# Side-chain choices in a minibinder against a DUF4844 protein

The starting design was a 92-residue minibinder modelled against a DUF4844 domain-containing protein from Bacteroidota.

Target sequence: MKTISILYFVLFNLSIFSCAQEKTINKDSQKMFTEFTQKDKFNKDESLFYPGLEDKNIQSNLTKEINKLAKTFESIQSSKNPSSDFYLKAIESSLKTIEKYDLDTENRTRVANYIEELMDIVELESSNGLLNNYVYGFDPTKK

Starting binder sequence: NKKDGDGGVLSIEELVEVFLEYSRKAKESEENYIKYKKLRKYLLEFAAKSPIRAAIIYKLVKENINPQSEILIKIIEKIIPVEEIKEILKEL

The binder's N-terminal loop and first helix lay against target Tyr136 and Pro140. Its second helix ran from target Phe138 across to Asp104, Thr105 and Glu106, and its third helix reached target Leu48 and Phe49. All structures and binding outcomes here are computer predictions, not measurements.

## The N-terminal tip and the helical face

The first design carried Lys2Asn, and predicted binding was weaker. Binder Lys2, in the N-terminal loop, had only grazed target Glu116, yet the mutant could not be placed reliably on the target. So faint a contact does not explain the result.

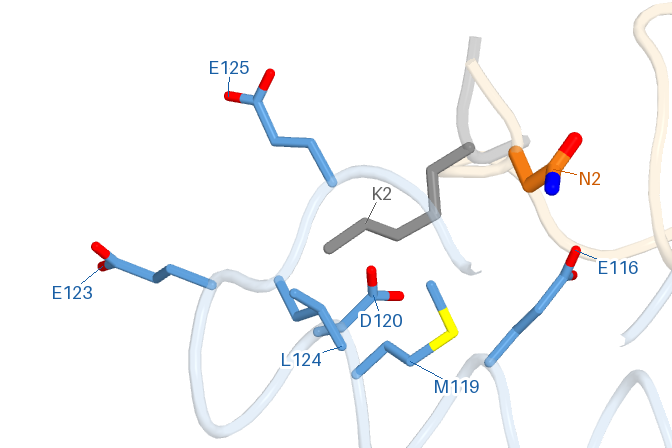
Lys2Asn, with the old side chain in gray, the new one in orange and target residues, including Glu116, Met119 and Asp120, in blue. Only one of the repeated predictions is pictured each time, with dashes for its possible hydrogen bonds; a bond that most other predictions lack is treated as absent in the text.

Tyr42Thr, in the second helix, left predicted binding about the same and was not kept. The tyrosine had rested against target Thr105, Val135 and Tyr136 and hydrogen-bonded to Thr109. Threonine retained only the Thr105 and Tyr136 contacts, the binder shifted, and its Lys38 lost a hydrogen bond to the backbone of target Gly137. The large ring apparently brought little net benefit.

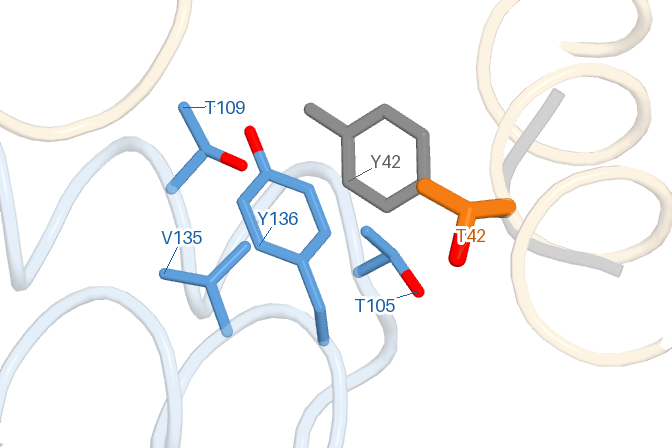
Tyr42Thr with target Thr105, Thr109, Val135 and Tyr136.

Together, Leu15Pro and Leu39Phe were expected to reduce affinity. Binder Leu15, in the first helix, had touched target Tyr136, and Leu39, in the second, had touched target Phe138. No dependable complex emerged for the mutant. Proline may have disrupted its helix, or phenylalanine may have crowded the interface.

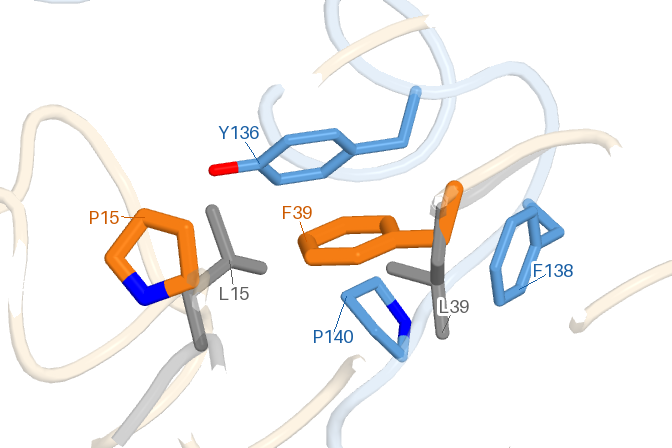
Leu15Pro and Leu39Phe with target Tyr136, Phe138 and Pro140.

Predicted binding was also weaker with Arg53Tyr, in the third helix. The arginine had formed a salt bridge with target Glu106, leaned on Phe49 and hydrogen-bonded to the backbones of Leu48 and Phe49. The mutant's placement was uncertain, but a neutral tyrosine cannot form that salt bridge, which plausibly contributed.

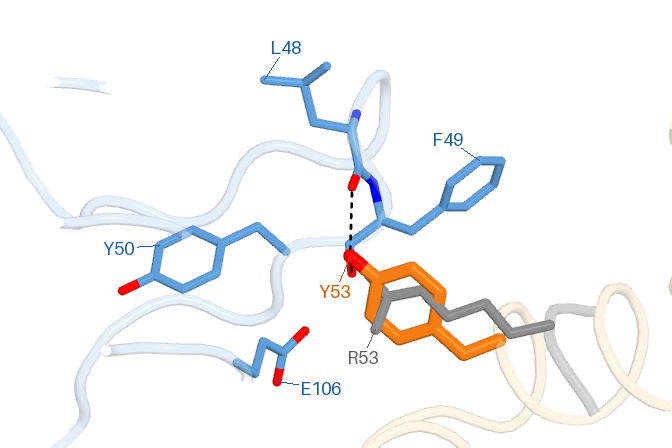
Arg53Tyr with target Leu48, Phe49, Tyr50 and Glu106.

Lys35His, in the second helix, was expected to enhance affinity, and this design became the running best. Both side chains lay against target Phe138, so the partner was unchanged. Histidine's flat ring may suit that aromatic surface better than a flexible, charged lysine.

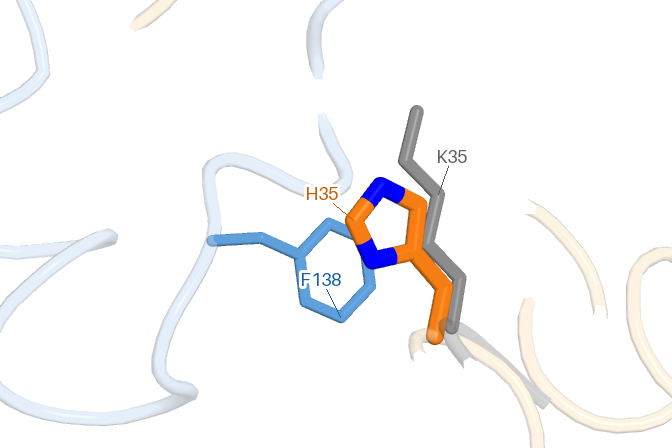
Lys35His with target Phe138.

On that background, His35Trp with Arg53Leu made predicted binding much weaker. Binder His35 had met target Phe138, while Arg53 had bonded to target Glu106 and the Leu48 backbone. The mutant had no trustworthy binding arrangement. Losing the positive charge would fit the Arg53Tyr result, although tryptophan's bulk could also have mattered.

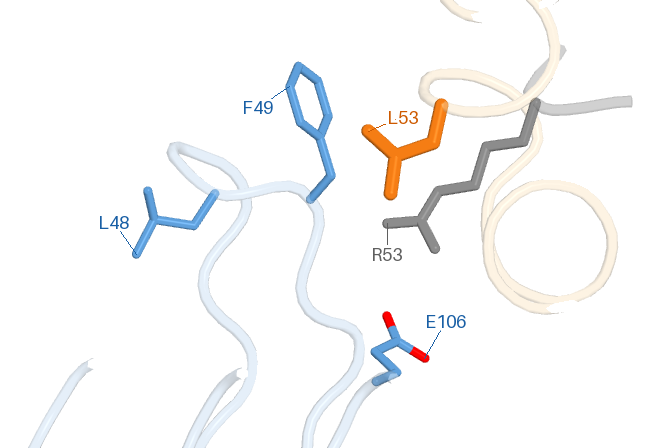
Arg53Leu with target Leu48, Phe49 and Glu106.

Leu10His combined with His35Ser was expected to reduce affinity greatly. The backbone of binder Leu10, in the loop, had hydrogen-bonded to target Tyr136, and His35 had covered part of target Phe138. The new contacts could not be assigned with confidence. Serine may have been too small at position 35, or histidine a poor substitute for the nonpolar leucine.

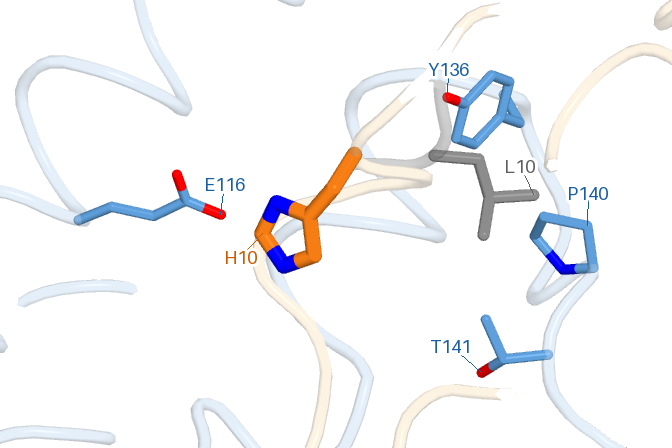
Leu10His with target Glu116, Tyr136, Pro140 and Thr141.

With Tyr42Asn, predicted binding was much stronger, and the mutation joined His35 in the running best. Asparagine gave up the tyrosine's contacts with target Val135 and Thr109, stayed against Thr105 and Tyr136, and added a hydrogen bond to Thr105. The loop also gained contacts: binder Lys3 formed a salt bridge with target Asp120, binder Asp4 hydrogen-bonded to target Ser127, and binder Leu10 settled against target Tyr136.

Since threonine had made little difference here, being small and polar was evidently not enough. The reach and geometry of the amide probably mattered, perhaps along with the changes in the loop.

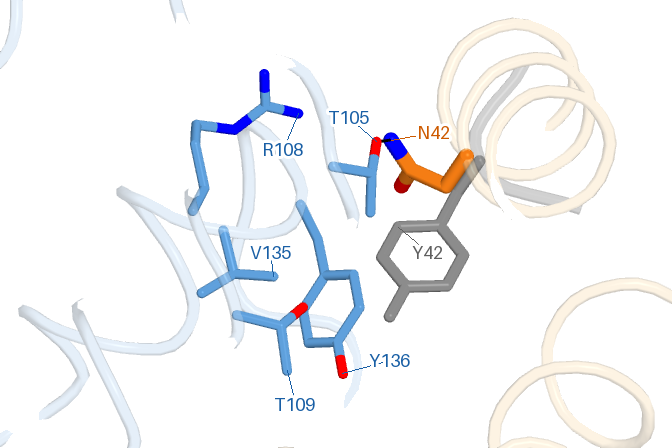
Tyr42Asn with target Thr105, Arg108, Thr109, Val135 and Tyr136.

## Charged residues of the loop and second helix

Lys3Ile with Asp4Pro gave weaker predicted binding. Binder Lys3 had lain along target Glu116 and Met119, paired with Asp120 and shared a backbone hydrogen bond with Ser126. Binder Asp4 had hydrogen-bonded along the target loop from Glu125 to Asn128. Isoleucine merely brushed target Glu125, and proline held no lasting contact. The pair seems to have lacked the polar groups this patch favors, though the two effects could not be separated.

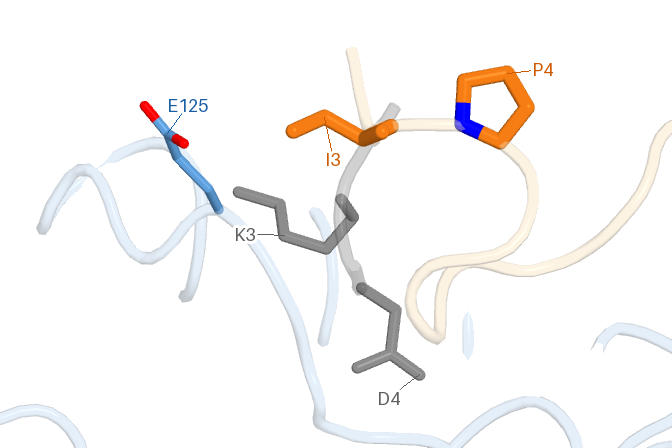
Lys3Ile and Asp4Pro with target Glu125, the old binder laid onto the new pose.

Lys38Gly, in the second helix, was expected to reduce affinity. The lysine had hydrogen-bonded to the backbone of target Gly137 and rested on Gly137 and Phe138, whereas glycine made no persistent contact. Binder Val9 traded target Glu116 for Val135, binder Asp4 lost target Ser127, and binder Glu45 lost target Asp104. Removing the side chain probably cost an anchor, and glycine may also have loosened the helix.

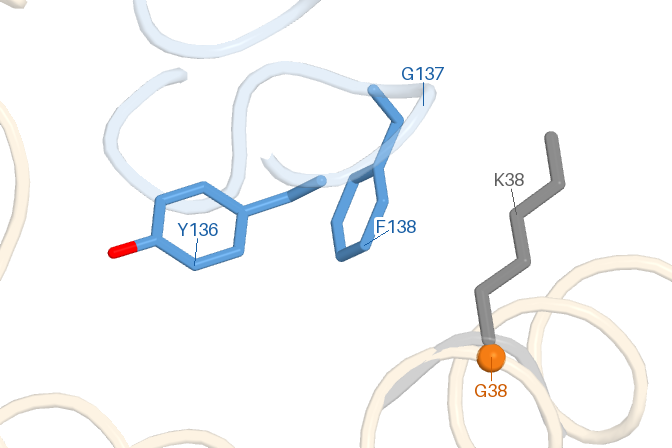
Lys38Gly with target Tyr136, Gly137 and Phe138.

Predicted binding was essentially unchanged by Asp6Phe, which was not carried forward. This loop aspartate had sat near the like-charged target Asp139 while its backbone hydrogen-bonded to target Thr141. Phenylalanine found no stable partner, though binder Val9 gained contact with target Tyr136. Relief of repulsion may have offset the lost bond.

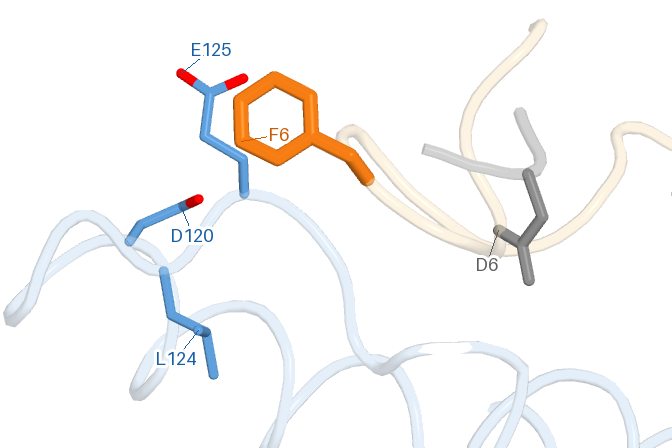
Asp6Phe with target Asp120, Leu124 and Glu125, the old binder laid onto the new pose.

## Around target Glu106 and Phe49

Phe46Glu, in the second helix, made predicted binding much weaker. The phenylalanine had lain against target Thr105 and Glu106, and the mutant could not be positioned with confidence. Glutamate likely did double harm, removing a broad nonpolar surface and bringing negative charge to an acidic patch.

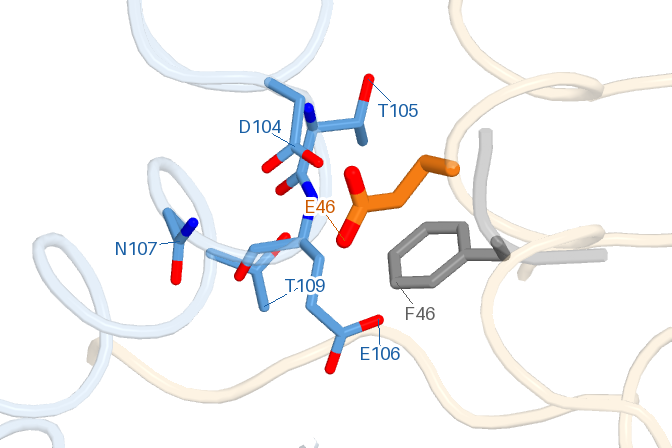
Phe46Glu with target Asp104, Thr105 and Glu106, the variant laid onto the earlier design's pose.

Ile52Arg, in the third helix, was expected to leave affinity about level, so isoleucine stayed. Either residue rested against target Phe49, and the mutant added a contact between binder Val9 and target Tyr136. Arginine's hydrocarbon stem could presumably stand in for isoleucine.

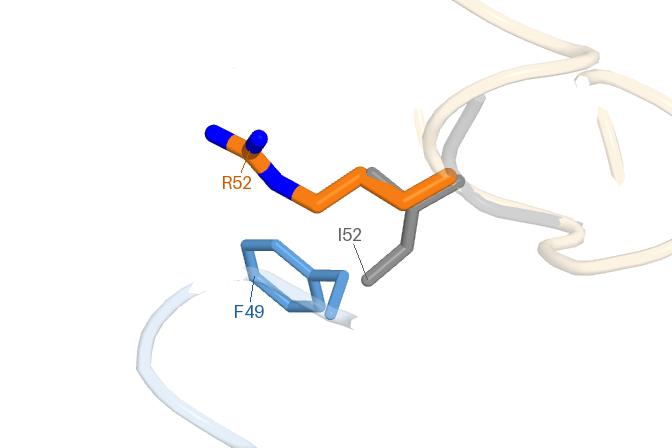
Ile52Arg with target Phe49.

Weaker predicted binding followed Lys49Ile, in the second helix. Isoleucine kept the contact with target Pro51 and touched Glu106, but the salt bridge to Asp104 was gone. Binder Val9 gained target Leu131, Val135 and Tyr136, while binder Lys3 and Asp4 lost their bonds to target Asp120 and Ser127, respectively. The added nonpolar contact apparently did not repay the polar losses.

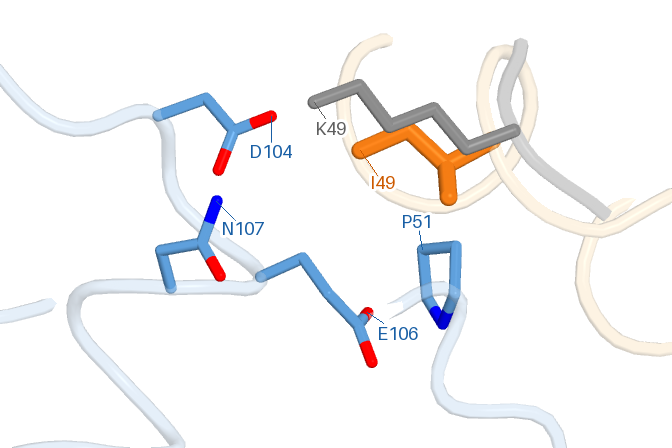
Lys49Ile with target Pro51, Asp104, Glu106 and Asn107.

## The N-terminal loop and the third helix

Asp4Glu was expected to reduce affinity. The aspartate's hydrogen bonds along target Glu125 to Asn128 gave way to a glancing contact with Thr141. Binder Val9 and Leu10 gained contacts, but Lys3 lost its salt bridge to target Asp120, and Lys49 left target Pro51. With charge conserved, the extra length probably spoiled the fit to the target loop.

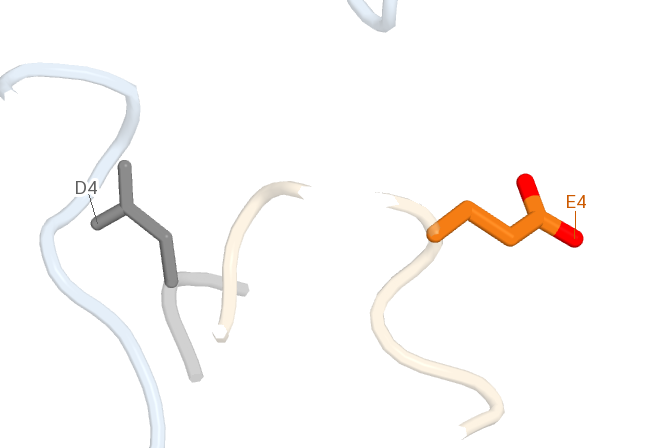
Asp4Glu, the old binder laid onto the new pose, with no target residue near enough to be drawn.

For Lys3Arg paired with Val9Ala, predicted binding was weaker. Arginine kept the salt bridge to target Asp120 and hydrogen-bonded to the backbones of Glu116 and Leu124. Binder Val9 had rested on target Glu116 and bonded to it through its backbone, whereas alanine only skimmed target Thr109, Asn113, Glu116 and Tyr136. Binder Asp4 also lost its bond to target Ser127. The contacts suggest that alanine was too small, but neither mutation was tried alone.

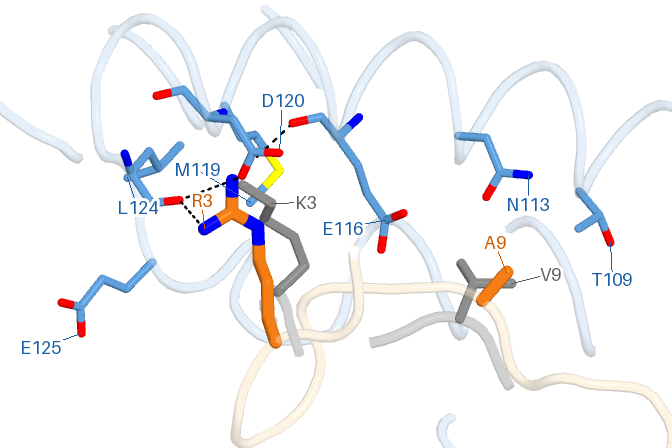
Lys3Arg and Val9Ala with target residues including Glu116, Met119, Asp120 and Leu124.

Leu10Tyr was expected to reduce affinity sharply. Tyrosine preserved leucine's backbone hydrogen bond and close contact with target Tyr136, and also reached Pro140 and Thr141. These contacts do not account for the loss, a reminder that touching more of the target need not help.

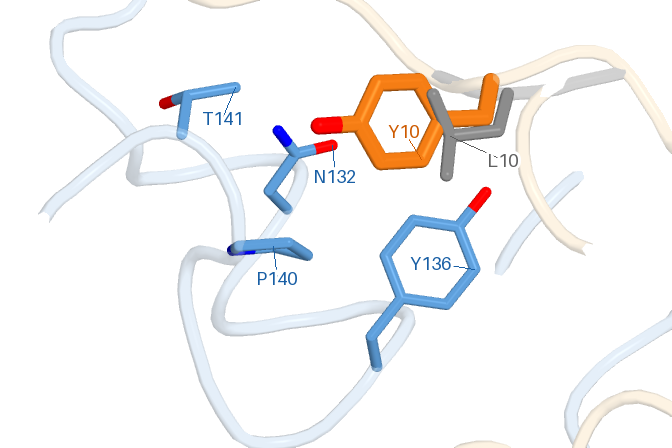
Leu10Tyr with target Asn132, Tyr136, Pro140 and Thr141.

For Lys3Arg paired with Arg53Lys, predicted binding was stronger, and both entered the running best. Binder Arg3 kept the contact with target Met119 and the salt bridge to Asp120, and hydrogen-bonded to the backbones of Leu124 and Glu125 in place of Ser126. Binder Lys53 released target Leu48 and Phe49 but preserved the salt bridge to Glu106.

Nearby in the loop, binder Gly7 took over from Asp4 in bonding to target Ser127, and binder Val9 now leaned on target Val135 instead of Glu116. Arginine's branched, hydrogen-donating tip may have helped seat the loop, but the gain can be credited only to the pair.

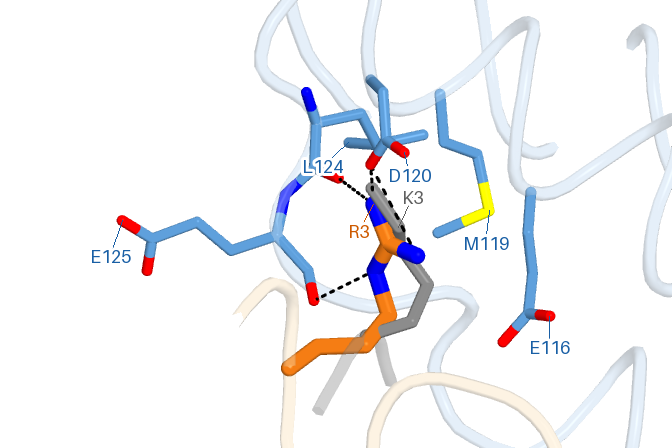
Lys3Arg with target Glu116, Met119, Asp120, Leu124 and Glu125.

## The whole interface

The best design overall carried Lys3Arg, Lys35His, Tyr42Asn and Arg53Lys. Its predicted binding was much stronger than that of the start, and its interface was modelled with confidence.

Final binder sequence: NKRDGDGGVLSIEELVEVFLEYSRKAKESEENYIHYKKLRKNLLEFAAKSPIKAAIIYKLVKENINPQSEILIKIIEKIIPVEEIKEILKEL

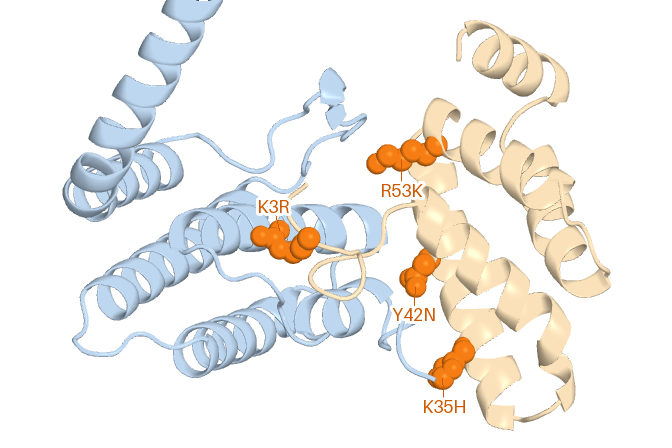
The whole final complex, with the target in pale blue, the binder in pale orange and side chains that differ from the start as orange spheres.

The predictions favor a second helix that mixes rings with well-placed polar groups. Binder His35 suits target Phe138, binder Phe46 covers target Thr105 and Glu106, and binder Lys38 reaches the backbone of target Gly137. At position 42, asparagine hydrogen-bonding to target Thr105 is preferred over tyrosine or threonine.

They also favor positive side chains at binder positions 3, 49 and 53, facing target Asp120, Asp104 and Glu106, respectively. In the binder's loop, they support keeping the short Asp4 and the medium-sized, nonpolar Val9 and Leu10. Positions 6 and 52 each tolerated the one replacement tried.

The binder changes that the predictions argue against are an acid at position 46, uncharged residues at 49 or 53, glycine at 38, asparagine at 2, a longer acid at 4 and tyrosine at 10.